# Fitting an antibody to a mixed acidic and hydrophobic face of TrmO

This site on TrmO, a tRNA (N6-threonylcarbamoyladenosine(37)-N6)-methyltransferase from Bacillota, mixes acidic side chains with aromatic and aliphatic ones across strands and loops. An antibody Fv has to cover the greasy parts without leaving polar groups buried and unpartnered. All structures and binding outcomes here were predicted from modelled interfaces, not measured.

Target sequence: MKLVQIGCVHSPYKEKKDAPRQGKLKDTVSQIEIFDEYLSAMQRLSDLTHIIVLYWGDRADRSITMSPTPFDSEPIGVFASRSPNRPNPIAFCVCEIVAIKNNIIEVKNLDALDSSPVLDIKAYAAAIDAYPEAQRKGRGVHG

Starting Fv: VH: EVQLVESGGVLVKPGGSLKLSCAASGFDFSNYSMSWVRQTPEKRLEWVATIISYIDIKYYTDDVKGRFTVSRDNARNNLFLQMSHLRSEDTGIYYCSRGKNSDRLDFWGRGTTLTVSS VL: DIQMTQSPTSLSVSVGETVTITCRISENIFNQMAWYQQKEGKSPQLLVYAADKLADGVPSRFSGSGSGTQYSLKINSLQSEDFGNYYCQHQGPSSRTFGGGTKVEIK

Backbone model:
């Protein structure tokens, strides 16, 4: 199974320590460069307000399958969490499009470090993707 | 035809300053990211700096941060490298290169030679 | 830090032989490898990008391959104009680096 890189992130976050912690991205703009081979895939991207960006967390520890939790003393499997350290560090980030300039997509809310490989982009569709009622179940159901 | 012509390379003493220029023609300069790459006397290629097309984002290799500044003038199709605090290890041939994407350098100039020696 | 090793450092070959040059890199870079040729007294020229795509005007005897952490440049039936130096390049999040180079010279 071979993945190709379709683009590159340009962001002010050069190292892991420079990135804001969760939910602190609202006013920062990042740039997504799309490579020439994939420019036709950007057709009508300007119709959208929000996109899903899938990028590779190339600084992740890929040997990790369990992570500590912020809400109890028991570790959790990385698939039941959003831990960046995992066997395949494919990050999922919903971003607001600010502008599109040729092959550059300017976005808000991208938490990627500078030079992160972009793997894919999808339209965010609230009617399909949003589950505002979603929650973790009570104690004793974590797997 | 695409042309990149570097100029300004000379002999400079350590600690000196120098500005390199690259004149571009034959293509839409503002559509391309532009880079400086140097070749050491040992024939190693070392990336120095890149300035991204459409956005004013600049990247530098670690050993030149704080000493070198890359800039461009899209109205006049020029790329620049302002260098200060030059060291003997900065000696080499400096190439101007272009890339529409940041994953490759699809055209290179002929280079300009910088020698830093006492 | 990303480690990149280009091998061999040099090759002594005859016209008509097949040449393979390898770059190994310590991290998965998907397909983000480029290859350059530099003939004596000339500037580098792009041969291959995105691991396996030939740049415009490059003869089909050149081919690139690889994914993940290992990449190769192959010259089938080497011609006299192919002698020179070859370099791989990766652009990554922490560095934009070239391989150490491979000198291909006449036997």
């Amino acid at each position: 199974m071979k993945l190709v890189q379709i683009g590159c992130v340009h962001s002010p976050y050069k190292e892991k320590k420079d990135a804001p912690r969760q939910g602190k991205l609202k006013d920062t703009v990042s740039q997504i460069e799309i490579f020439d081979e994939y420019l036709s895939a950007m057709q009508r991207l300007s119709d959208l307000t929000h996109i899903i960006v899938l990028y590779w967390g190339d600084r992740a520890d890929r040997s990790i399958t369990m992570s500590p939790t912020p809400f109890d003393s028991e570790p959790i499997g990385v698939f039941a969490s959003r831990s960046p350290n995992r066997p395949n560090p494919i990050a999922f980030c919903v971003c607001e499009i600010v502008a599109i300039k040729n092959n550059i997509i300017e976005v808000k809310n991208l938490d990627a470090l500078d030079s992160s490989p972009v793997l894919d982009i999808k339209a965010y569709a609230a009617a399909i993707d949003a589950y505002p009622e979603a929650q973790r179940k009570g104690r004793g159901v974590h797997g | 035809e695409v042309q990149l012509v570097e100029s300004g390379g000379v002999l400079v003493k350590p600690g000196g300053s120098l500005k390199l220029s690259c004149a571009a023609s034959g293509f839409d300069f503002s559509n391309y990211s532009m880079s400086w790459v140097r070749q050491t006397p040992e024939k190693r290629l070392e990336w120095v700096a890149t300035i991204i097309s459409y956005i004013d984002i600049k990247y530098y290799t670690d050993d030149v941060k704080g000493r070198f500044t890359v800039s461009r003038d899209n109205a006049r199709n020029n790329l620049f490298l302002q260098m200060s605090h030059l060291r003997s290890e900065d000696t080499g041939i400096y190439y101007c290169s272009r890339g529409k994407n940041s994953d490759r350098l699809d055209f290179w100039g002929r280079g300009t030679t910088l020698t830093v020696s006492s | 830090d990303i480690q990149m090793t280009q091998s061999p450092t040099s090759l002594s070959v005859s016209v008509g032989e097949t040449v393979t040059i390898t770059c190994r890199i310590s991290e998965n870079i998907f397909n983000q490898m480029a290859w350059y040729q530099q003939k004596e007294g000339k500037s580098p020229q792009l041969l291959v990008y995105a691991a396996d795509k030939l740049a415009d005007g490059v003869p089909s005897r050149f081919s690139g391959s690889g994914s993940g952490t290992q990449y190769s440049l192959k010259i089938n039936s080497l011609q006299s104009e192919d002698f020179g130096n070859y370099y791989c390049q990766h652009q990554g999040p922490s560095s934009r680096t070239f391989g150490g180079g491979t000198k291909v010279e006449i036997k």

Residues are numbered sequentially along each chain, and the antibody's are marked heavy or light.

## Step 1: Light Q32I

Light Q32I, in CDR-L1, was predicted to diminish binding severely. The glutamine had rested against target Q5, whereas the isoleucine variant could not be placed reliably on the target. A branched hydrocarbon may suit that polar neighbour poorly. The starting Fv remained the working design.

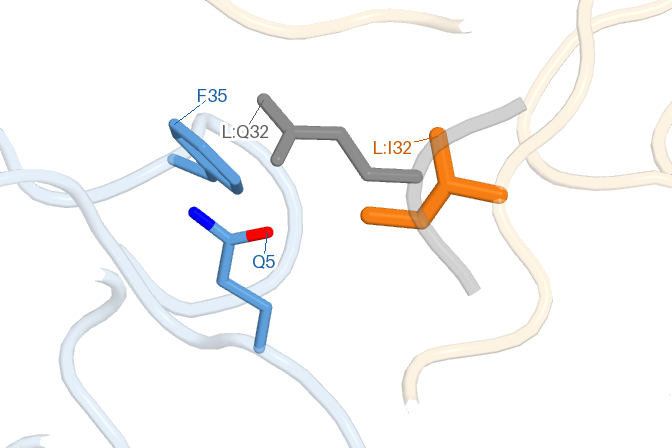
Light Q32I near target Q5 and F35, with the old side chain gray, the new one orange and target residues blue. Here and below, any dashes link polar atoms that lie close in one sampled model; only those that persist from model to model count as bonds in the text.

## Step 2: Light G92K

With light G92K, in CDR-L3, predicted affinity increased. Glycine had only grazed target S115; lysine lay against it and formed a salt bridge to target D58, while the light S94 backbone gained a hydrogen bond to S115. Reaching the carboxylate probably explained the gain, and this became the working design.

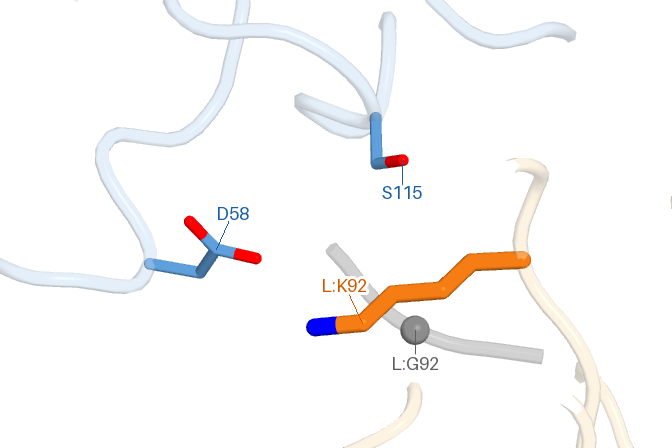
Light G92K with target D58 and S115.

## Step 3: Heavy D103I + light K92R

Heavy D103I + light K92R left predicted binding essentially unchanged. In CDR-H3, isoleucine kept the contact with target F35 and removed a negative charge near target E37, although heavy N101 stopped leaning on target D36. Arginine preserved the bridge to target D58 but lost the S115 contact. Neither mutation was kept.

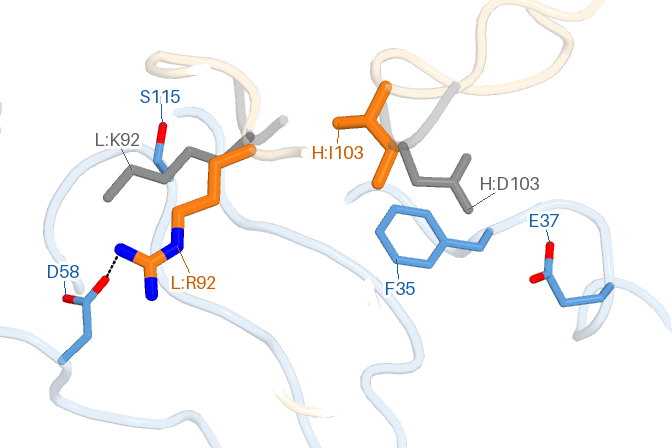
Light K92R and heavy D103I with target F35, E37, D58 and S115.

## Step 4: Light Q32N + S94N

Light Q32N + S94N was predicted to bind more tightly. The shorter amide at 32 gave up contact with target F35 but hydrogen-bonded to target Q5. In CDR-L3, N94 retained serine's hydrogen bonds to target S115 and fitted more closely against it. Either could have supplied the gain, and both entered the working design.

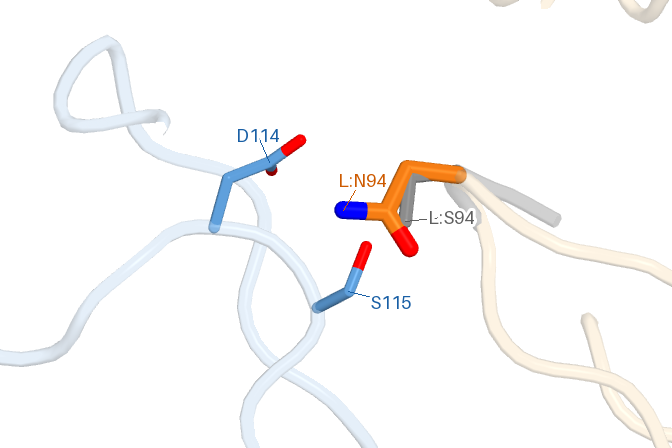
Light S94N beside target D114 and S115.

## Step 5: Heavy N101Y + R104Q + light N31W + P93S

The modelled interface deteriorated sharply with heavy N101Y + R104Q + light N31W + P93S. Heavy 101 lost its hydrogen bonds to target D36, and heavy 104 its salt bridge to E37. Light W31 moved to target K2, abandoning V4 and the Q5 backbone, while light S93 lacked proline's fit against target C8 and H10. The pose also shifted, so no single cause stood out. The set was dropped.

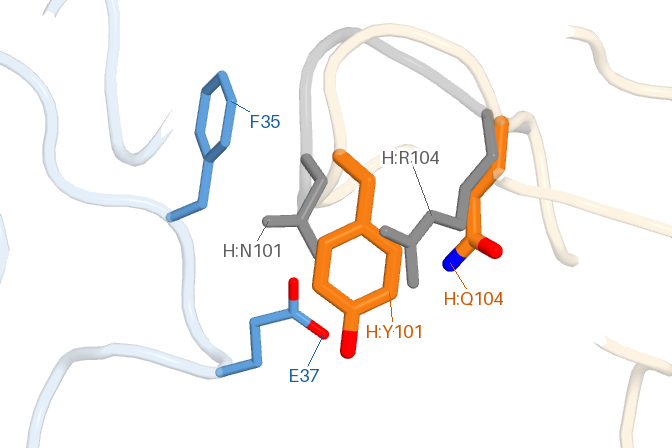
Heavy N101Y and R104Q near target F35 and E37, with the old binder laid onto the new pose.

## Step 6: Heavy S102V + light I29L

Heavy S102V + light I29L was a much poorer predicted binder and was discarded. Serine, in CDR-H3, had hydrogen-bonded to target E33 through both backbone and side chain; valine instead met target C8 and F35. Light 29 lost only a glancing contact with target Q5, making the unpartnered carboxylate the likelier culprit.

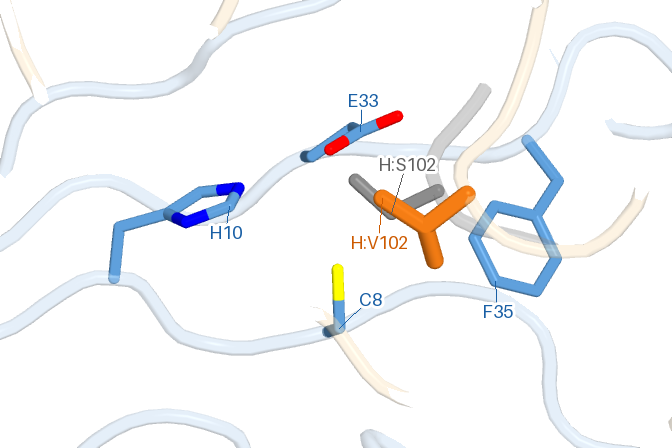
Heavy S102V among target C8, H10, E33 and F35.

## Step 7: Heavy Y54Q + light F30Y

Predicted affinity fell steeply with heavy Y54Q + light F30Y. In CDR-H2, position 54 lost its contact with target K101. In CDR-L1, phenylalanine had nestled among target L3, V4, W56 and L119, but tyrosine sat by Q5 and P117, and light N31 came away from the target too. That hydrophobic patch may not accommodate a hydroxyl. The working design stood.

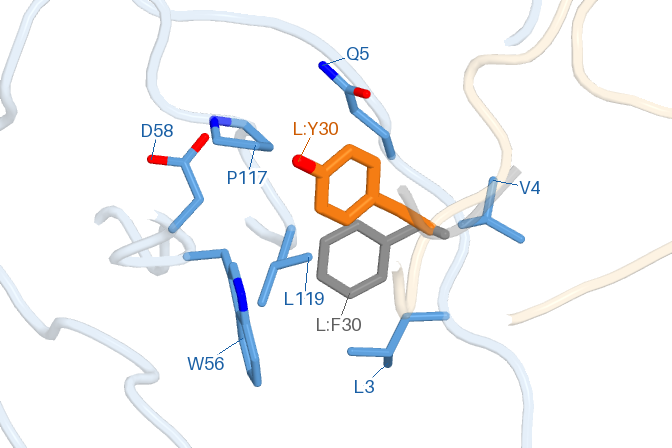
Light F30Y with target L3, V4, Q5, W56, P117 and L119.

## Step 8: Heavy D103T + light K92R

Heavy D103T + light K92R made no appreciable difference to predicted binding and was not adopted. Threonine still touched target F35, and arginine again paired with target D58. Heavy R104 swapped target E37 for D36, while heavy N101 loosened its hold on D36. Heavy 103 appeared tolerant, and either positive side chain seemed to serve at light 92.

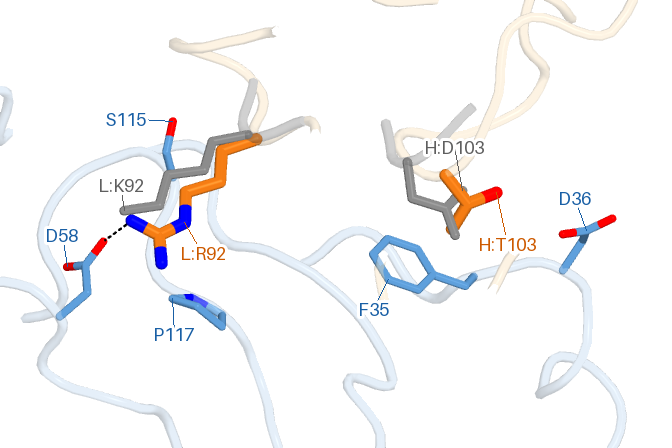
Light K92R and heavy D103T with target F35, D36, D58 and S115.

## Step 9: Heavy D28T + N31D + D103T + light K92G

Heavy D28T + N31D + D103T + light K92G was predicted to bind far more weakly and was rejected. The CDR-H1 positions, 28 and 31, had made little or no contact, and T103 kept target F35. Glycine, however, removed the bridge to target D58. Since this reversed step 2, it was the leading suspect, though light N31 also lost its bond to the target Q5 backbone.

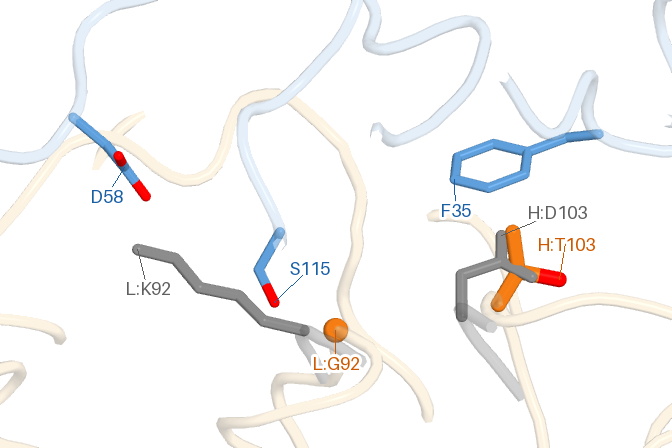
Heavy D103T and light K92G with target F35, D58 and S115.

## Step 10: Light N32R + P93I

Light N32R + P93I was predicted to diminish binding. Arginine gained a salt bridge to target E37 and hydrogen-bonded to the Q5 backbone. Isoleucine kept target H10 and S115 but lost C8, and neighbouring light N94 let go of S115 entirely. Proline may have held CDR-L3 in a shape worth more than the new bridge. Both mutations were dropped.

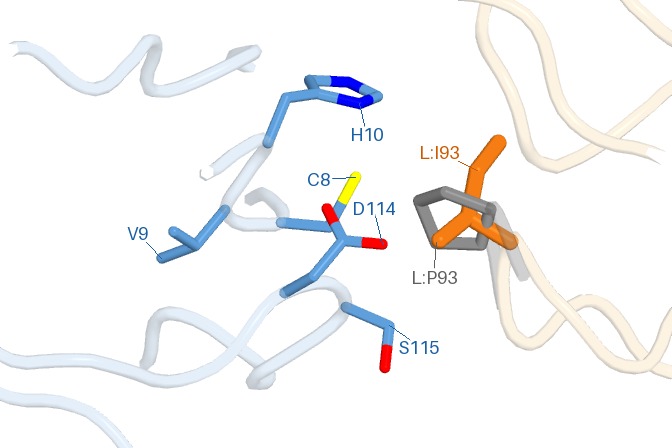
Light P93I near target C8, H10, D114 and S115.

## Step 11: Light Y49F

Predicted affinity held steady with the framework mutation light Y49F. Either ring lay against target E37, suggesting that the hydroxyl contributed little. The working design kept tyrosine.

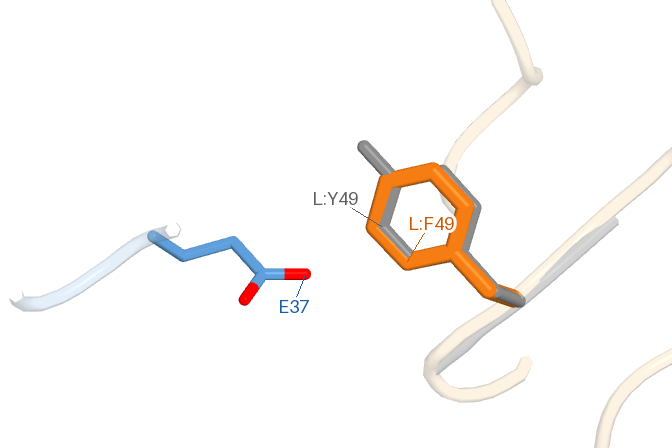
Light Y49F beside target E37.

## Step 12: Heavy S53K + K58T + N101D + D103S

Heavy S53K + K58T + N101D + D103S was predicted to boost binding, and all were carried forward. In CDR-H2, K53 made a new hydrogen bond to target N103, while position 58 stayed out of contact. S103 kept target F35 without placing a like charge near E37. D101 retained F35 and the D36 backbone bond, but brought its charge close to target E33, and heavy R104 lost its bridge to E37. The new lysine contact plausibly helped, though its share could not be separated.

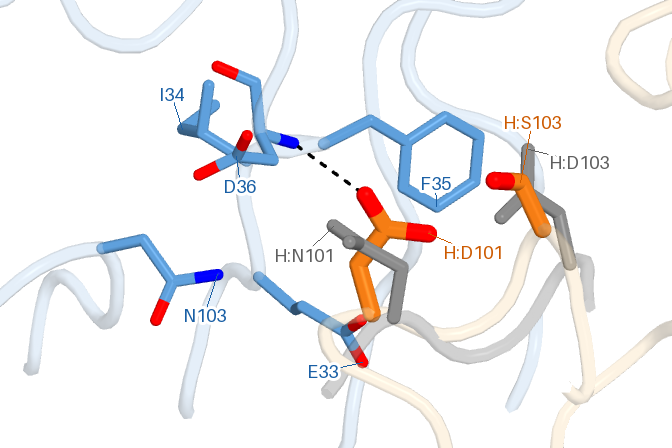
Heavy N101D and D103S with target E33, F35, D36 and N103.

## Step 13: Heavy I52N + S102N + S103D + light F30M

With heavy I52N + S102N + S103D + light F30M, predicted affinity decreased drastically. No dependable pose emerged, so there were no new contacts to interpret. The original residues had engaged target H10, E33, F35 and the hydrophobic patch around W56, respectively, and disturbing them together was probably too much. The working design was retained.

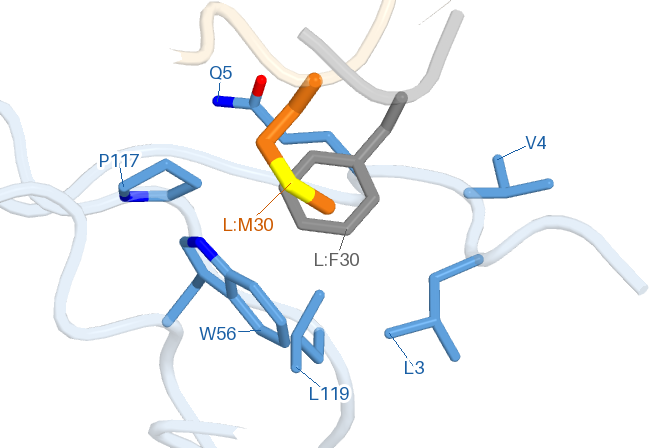
Light F30M with target L3, V4, W56, P117 and L119.

## Step 14: Heavy I52H + light F30Y

Heavy I52H + light F30Y was a far poorer predicted binder and was set aside. In CDR-H2, histidine stayed against target H10 and added a hydrogen bond, although heavy I55 lost contact there. Tyrosine kept target W56 and P117 but left L3, V4 and L119. The echo of step 7 pointed to the hydroxyl, though F30Y was never tried alone.

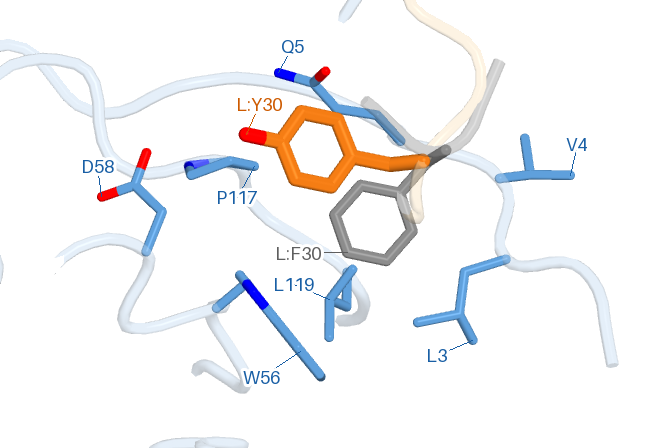
Light F30Y with target L3, V4, Q5, W56, P117 and L119.

## The resulting design

The best design came from step 12 and combined heavy S53K + K58T + N101D + D103S with light Q32N + G92K + S94N. It was predicted to bind far more tightly than the starting Fv, with a confidently modelled interface.

Final Fv: VH: EVQLVESGGVLVKPGGSLKLSCAASGFDFSNYSMSWVRQTPEKRLEWVATIIKYIDITYYTDDVKGRFTVSRDNARNNLFLQMSHLRSEDTGIYYCSRGKDSSRLDFWGRGTTLTVSS VL: DIQMTQSPTSLSVSVGETVTITCRISENIFNNMAWYQQKEGKSPQLLVYAADKLADGVPSRFSGSGSGTQYSLKINSLQSEDFGNYYCQHQKPNSRTFGGGTKVEIK

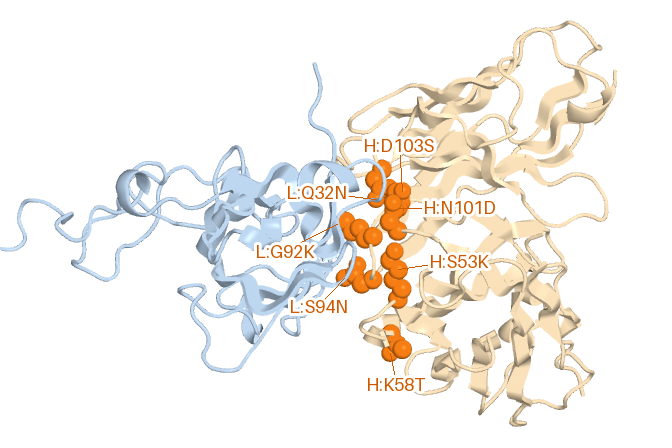
The whole final complex, with the target pale blue, the binder pale orange and side chains that differ from the start as orange spheres.

## What this target wants

The predictions favored a long, positive side chain at light 92 to meet target D58, the only gain traced to a single mutation. They also favored phenylalanine at light 30 in the patch around target W56, small amides at light 31 and 32 beside target Q5, and proline followed by asparagine at light 93 and 94 near target S115.

On the heavy chain, the favored arrangement had serine at 102 bonded to target E33, asparagine or aspartate at 101 holding the D36 backbone, and lysine at 53 reaching target N103. Heavy I52, I55 and Y59 covered target H10. Heavy 103 and light 49 looked permissive.

The predictions argued against isoleucine at light 32 and, from combined mutations, against a hydroxyl on the light 30 ring, a hydrophobe at heavy 102 and removal of the light 93 proline. A new hydrogen bond or salt bridge did not guarantee better predicted binding when existing contacts were lost alongside it.